Researcher: How does a nanobody hold a surface where charged side chains sit among leucines, and helices give way to loops? The target is a DUF309 domain-containing protein from a Leptospiraceae bacterium.

Target sequence: MQGGDQSPIPRPSPFELERFARAINAQQFYEAHEILEEAWIALGRPRPSFVQGLVQLAAGLEQLKRNNTFGARTLTQRGLENCSLDPSGLPGPAYRFLQEMKEYAEAGFQGPYPEIRHETSSD

Starting nanobody: QVQLVESGGGLVQAGGSLRLSCAVSGRTSDIVLMGWFRQAPGKEREFVATISRSSDVTLYADSVKGRFTISRDTAKNMVFLQMNSLKIEDTALYYCAVRGVGTRYSATSPKGYAYWGQGTQVTVSS

A model of the two together, with the target as the first chain:
Amino acid sequence: MQGGDQSPIPRPSPFELERFARAINAQQFYEAHEILEEAWIALGRPRPSFVQGLVQLAAGLEQLKRNNTFGARTLTQRGLENCSLDPSGLPGPAYRFLQEMKEYAEAGFQGPYPEIRHETSSD
Amino acid sequence: QVQLVESGGGLVQAGGSLRLSCAVSGRTSDIVLMGWFRQAPGKEREFVATISRSSDVTLYADSVKGRFTISRDTAKNMVFLQMNSLKIEDTALYYCAVRGVGTRYSATSPKGYAYWGQGTQVTVSS
Repeated sequence: MQGGDQSPIPRPSPFELERFARAINAQQFYEAHEILEEAWIALGRPRPSFVQGLVQLAAGLEQLKRNNTFGARTLTQRGLENCSLDPSGLPGPAYRFLQEMKEYAEAGFQGPYPEIRHETSSD
Repeated sequence: QVQLVESGGGLVQAGGSLRLSCAVSGRTSDIVLMGWFRQAPGKEREFVATISRSSDVTLYADSVKGRFTISRDTAKNMVFLQMNSLKIEDTALYYCAVRGVGTRYSATSPKGYAYWGQGTQVTVSS
């Protein structure tokens, strides 16, 4: 290391992530997008990052809610890729959400909106 | 269900260049990242570079930044690694690998990549 201070990789606070999850689960996708977009900007717009990816996934769900399936597909693909490119790995609830979003998009966005579940199932 | 075939390896003098190719076939719908790893004798497989399947977002190991360039041809399901300014320590078996979504492993971890080629040897001599 490093001749600098010991800074952690910049991430949203646990409160921001929980607010995002609650907004997603309440199908308030525009609010979810805004919560993490503000955090992403404040972090210096890191690229690639799972934060940017989550912003894109929320935007995709909002486009779907507005009946723009083409926009939803584009944003979902970009979001899944950005989350996967983050060199720091993913928090556990985000991992499951990505799986559900992928399956949702592959099914043509049919069925209920994906949700972010609390942790700890034994699978 | 996914097959990967690398080509383009060989023997090259230090300072030289090589271009590796990887042809990806089979069920590619689940792939989000395509990348290159390498393994020198007696060492663990290490990350070299990865690129997103549908956008041009890339990530490089620090040891190769500025010398290696990953690229892709989506229409042909191919990924490439242009290796310039090669050094003796770049000698390794180079693997193409692809991964999907839904792993907790970082993009730089081989454990997150589900499908692998058999590798192509790159040998850099002085």

Modeller: It has to cover nonpolar patches while finding partners for the polar groups it shields from water. Initially, CDR1 reaches target K102, CDR2 meets target E81, and CDR3 runs from target L98 to the loop around P87. Numbering is sequential along each chain, without an antibody scheme. Every structure and binding effect here is computed rather than measured.

Researcher: The starting design is our baseline. What do R53L and S106D do?

Modeller: Predicted binding is much weaker. Binder R53 only grazes target E81, while binder S106 hydrogen-bonds to the target's P87 backbone. The variant has no reliable pose, so a poorly accommodated aspartate charge is only a guess.

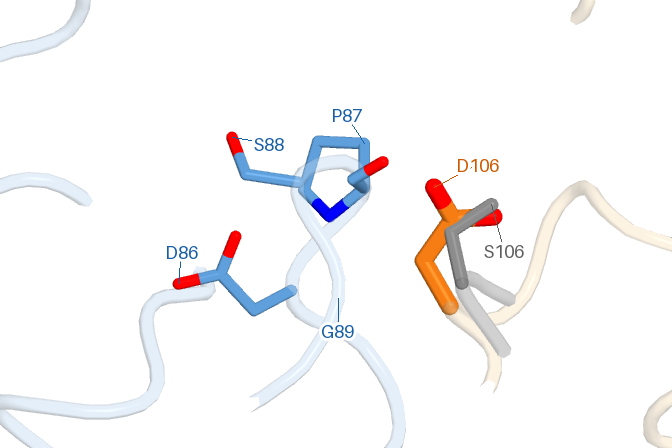
S106D overlaid on the baseline pose near target D86 to G89, with the old side chain gray, the new orange and target residues blue. Here and below, any dashes link polar atoms that lie close in one sampled model; the text counts only contacts that most of the models share.

Researcher: What about D30H with G100S?

Modeller: Predicted binding is essentially unchanged, and the baseline stays. In CDR1, histidine gives up a salt bridge to target K102 but removes a like-charge pairing with target E106. In CDR3, S100 gains a hydrogen bond to that same lysine, while binder R104 nears the like-charged target R96. These effects may cancel.

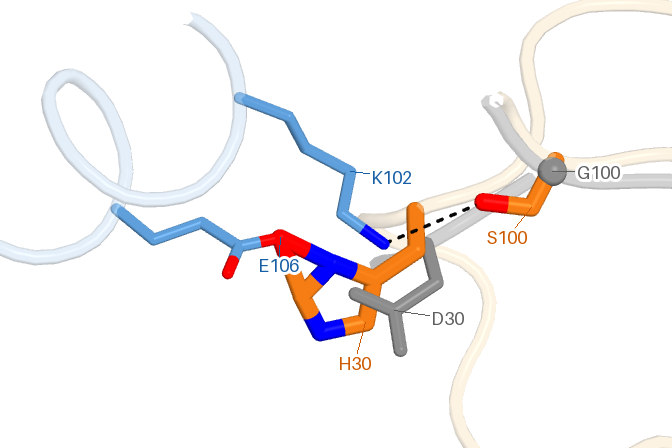
D30H and G100S with target K102 and E106.

Researcher: And T50L, S52P and G102T?

Modeller: They make predicted binding much weaker, with no dependable placement. In the baseline, binder T50 brushes target L85, S52 rests against target E81, and the G102 backbone bonds to target Y95. Proline might distort CDR2, or threonine crowd CDR3.

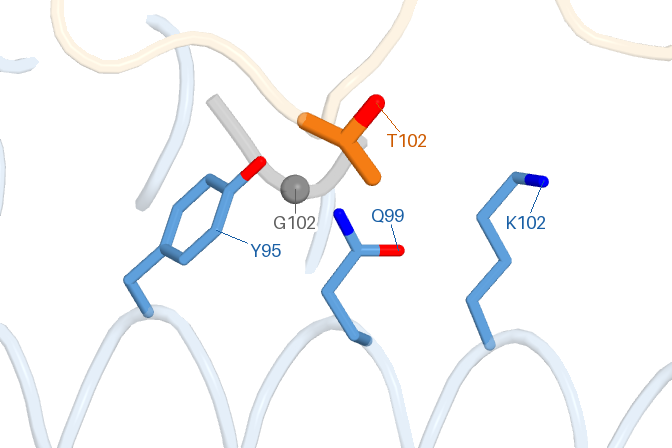
G102T with target Y95, Q99 and K102.

Researcher: How do S55N, T103S and S106G fare?

Modeller: Predicted binding is much stronger, and all three enter the baseline. Binder N55 keeps serine's hydrogen bond to target E81 and adds a backbone one; binder S52 bonds there too. Binder S103 pairs backbones with target L90, which threonine hardly touches. G106 loses the bond to target P87, but binder A107 and G102 gain backbone bonds to target D86 and S84, respectively. Glycine's flexibility may let CDR3 settle, though no substitution is isolated.

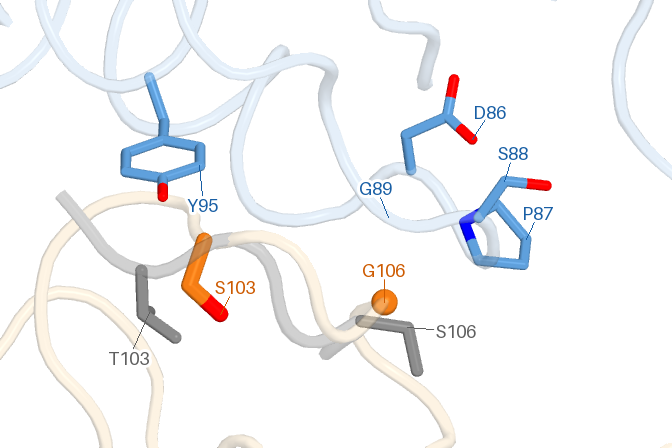
S106G and T103S with target D86 to G89 and Y95.

Researcher: What follows from V101I and Y105L?

Modeller: Stronger predicted binding, so both carry forward. Isoleucine keeps valine's contacts with target L98, Q99 and K102, though not L80. Either residue at binder 105 only skims target G89. Elsewhere, binder L59 gains packing against target Q6 and L85. The larger isoleucine may fill its site better, but the contacts don't establish that.

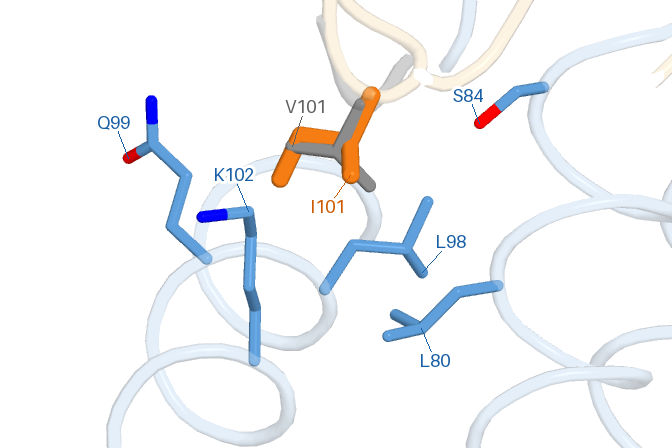
V101I with target L80, S84, L98, Q99 and K102.

Researcher: Take I101R with T108I.

Modeller: Binding is predicted to be much weaker, and no trustworthy pose emerges. Arginine would put a positive charge where isoleucine meets target L98 and K102, plausibly a poor match for both. Replacing binder T108, which lies against target P87, could also matter.

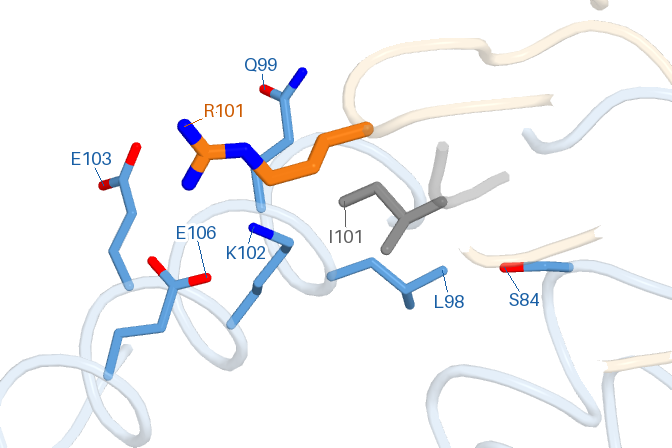
I101R overlaid on the baseline pose near target L98, Q99, K102 and E106.

Researcher: And I101Y with S103L?

Modeller: This round gives much weaker predicted binding. Tyrosine contacts target L80 and K102 but leaves L98 and Q99, while leucine loses serine's backbone bond to target L90. Binder D30's salt bridge also disappears, suggesting that the added bulk shifts the interface.

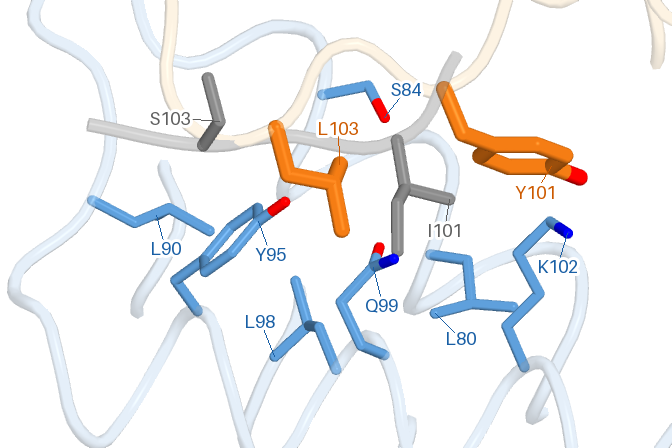
I101Y and S103L with target L80, L90, Y95, L98 and K102.

Researcher: What happens with G102S and S103R?

Modeller: Predicted binding is weaker. Arginine lies against target Y95 and forms a salt bridge with target E119, but the backbone bonds to target S84 and L90 go, along with some CDR2 hydrogen bonds. The new charge pair apparently cannot repay those losses.

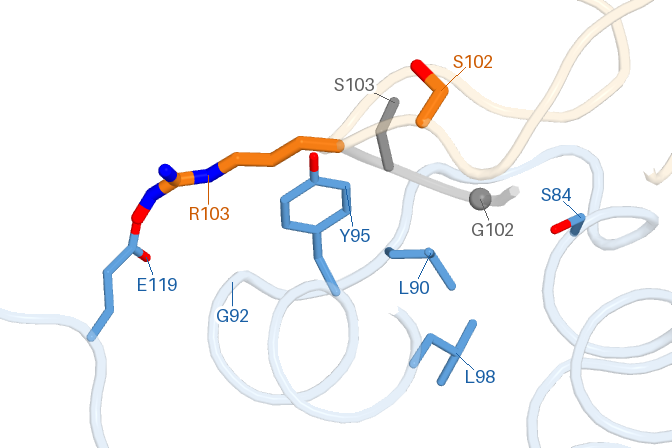
S103R and G102S with target S84, L90, Y95 and E119.

Researcher: How about N55R, G102N and A107K?

Modeller: Together they leave predicted binding much weaker. The original residues bond to target E81, S84 and D86, respectively, and the variant cannot be placed with confidence. Although positive charges might seem suited to those acids, longer side chains may disrupt the close backbone approach.

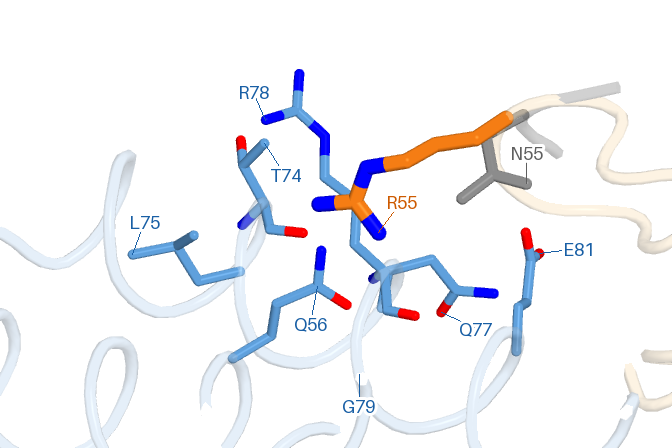
N55R overlaid on the baseline pose near target Q77, R78 and E81.

Researcher: What do G102M, G106L and T108S give?

Modeller: Much weaker predicted binding, with an uncertain pose. In the baseline, binder G102 bonds to target S84, while G106 and T108 sit by the target's P87 loop. Large side chains may not fit where the glycines are, but the effects cannot be separated.

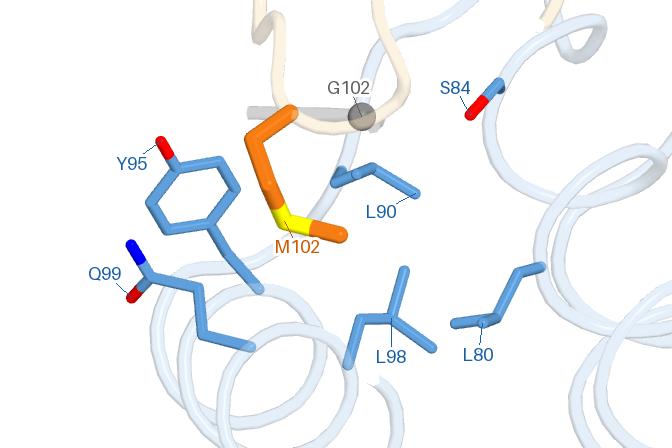
G102M with target S84, L90, Y95 and L98.

Researcher: And M34L with V57I?

Modeller: Predicted binding is stronger, making this the baseline. Neither residue at CDR1 position 34 steadily touches the target, and CDR2's I57 covers target P48 and L85 as valine does. Binder N55 gains packing against target E81, and binder I101 trades target Q99 for L80. A subtly better fit is plausible, but the cause is unclear.

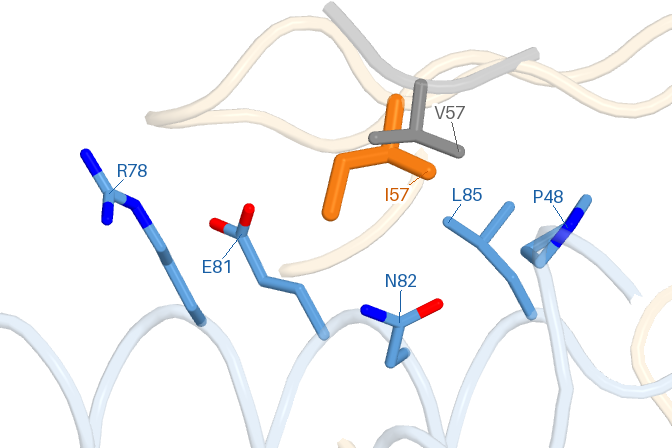
V57I with target P48, R78, E81, N82 and L85.

Researcher: What about I101V and G106S?

Modeller: Restoring these starting residues makes predicted binding much weaker. Valine loses target L80, and serine only brushes target P87. Binder G102 switches its backbone bond from target S84 back to Y95, suggesting that CDR3 slips toward its starting arrangement.

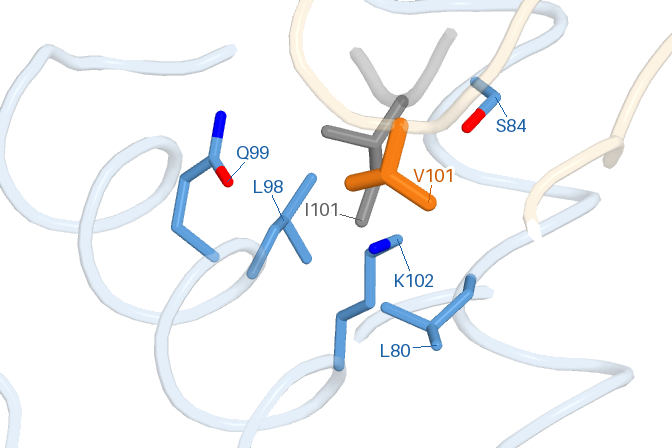
I101V with target L80, L98 and K102.

Researcher: How does D30E with T108Q compare?

Modeller: It is weaker in predicted binding. Glutamate keeps aspartate's salt bridge to target K102 and its proximity to E106. Glutamine hydrogen-bonds to target Q6 but loses threonine's bond to the target's P87 backbone. Binder I57 and L59 also lose some packing, so the longer side chains may unsettle other contacts.

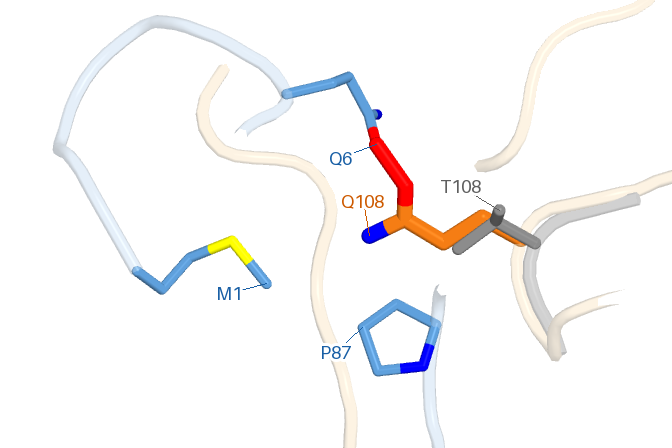
T108Q with target M1, Q6 and P87.

Researcher: Consider S52F, N55Y and I57V.

Modeller: Predicted binding becomes much weaker, without a credible pose. Binder S52 and N55 both hydrogen-bond to target E81, and aromatic rings probably crowd that polar cluster. Valine at binder 57 is a less likely cause, since earlier baselines accommodate it.

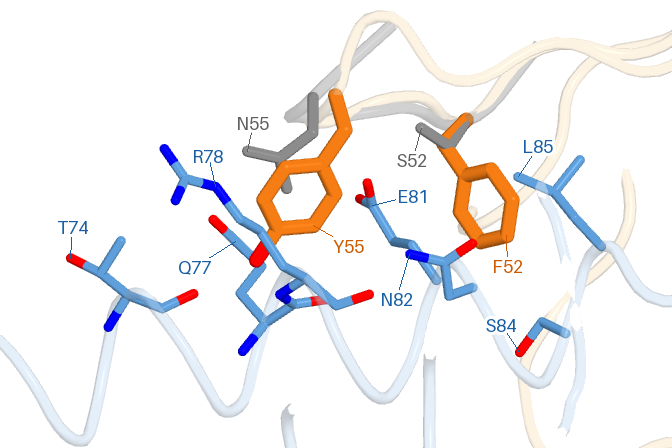
N55Y and S52F overlaid on the baseline pose near target Q77, R78, E81 and L85.

Researcher: And L59I with L105F?

Modeller: Predicted binding stays about level, so neither is kept. Isoleucine retains target P48 and L85 but loses P87, while phenylalanine, like leucine, scarcely meets target G89. Both positions appear to tolerate these nonpolar exchanges.

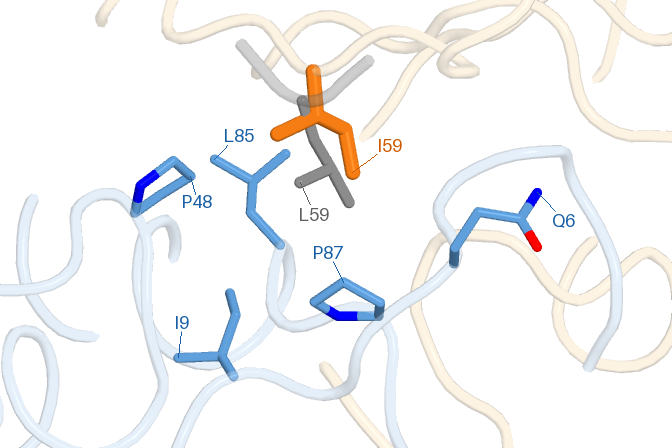
L59I with target Q6, I9, P48, L85 and P87.

Researcher: What comes of S54G and G106L?

Modeller: Much weaker binding is predicted, and the pose is unresolved. Glycine removes the hydroxyl of binder S54, which bonds to target Q77, and leucine adds bulk beside the target's P87 loop. Either could be responsible.

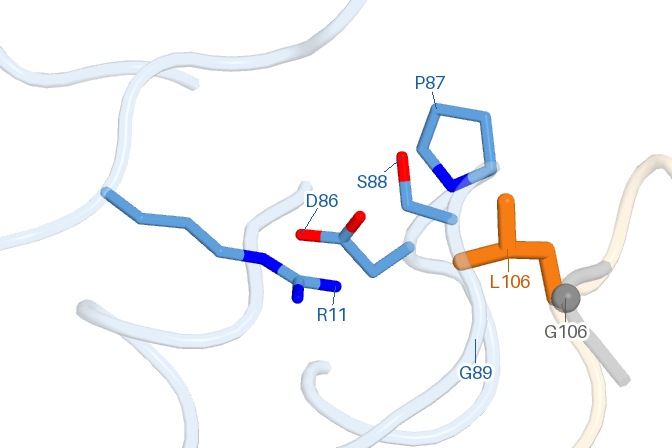
G106L overlaid on the baseline pose near target R11 and D86 to G89.

Researcher: Which design is best overall?

Modeller: The one carrying M34L, S55N, V57I, V101I, T103S, Y105L and S106G. Its predicted binding is much stronger than the start's, and its interface is modelled with confidence.

Its sequence: QVQLVESGGGLVQAGGSLRLSCAVSGRTSDIVLLGWFRQAPGKEREFVATISRSNDITLYADSVKGRFTISRDTAKNMVFLQMNSLKIEDTALYYCAVRGIGSRLGATSPKGYAYWGQGTQVTVSS

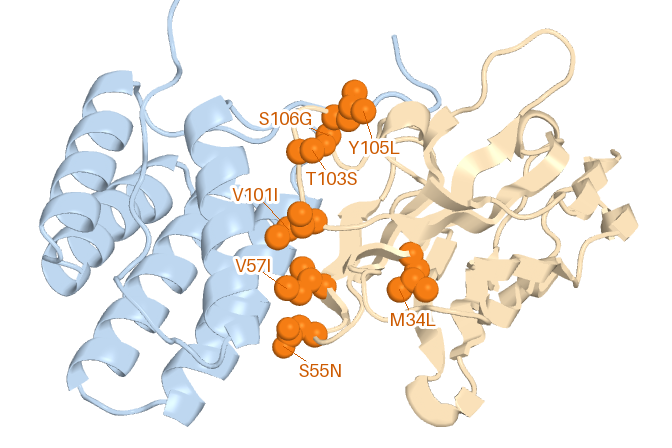
The final complex, with the target pale blue, the binder pale orange and side chains that differ from the start as orange spheres.

Researcher: So what does this target want from a binder?

Modeller: The predictions favor compact polar residues in CDR2, with S52, S54 and N55 surrounding target E81. They favor aliphatic side chains at binder 33, 57 and 59 over target L85, and isoleucine at 101 against target L80, L98 and K102, with binder D30 pairing with that lysine.

In CDR3 they favor small residues: G102, S103 and A107 make backbone bonds to target S84, L90 and D86, while binder G106 and T108 lie beside target P87. Because the substitutions come in groups, individual preferences remain inferences. Still, the predictions argue against aromatics at binder 52 and 55, arginine or tyrosine at 101, long side chains at 103, and replacing the glycines at 102 and 106.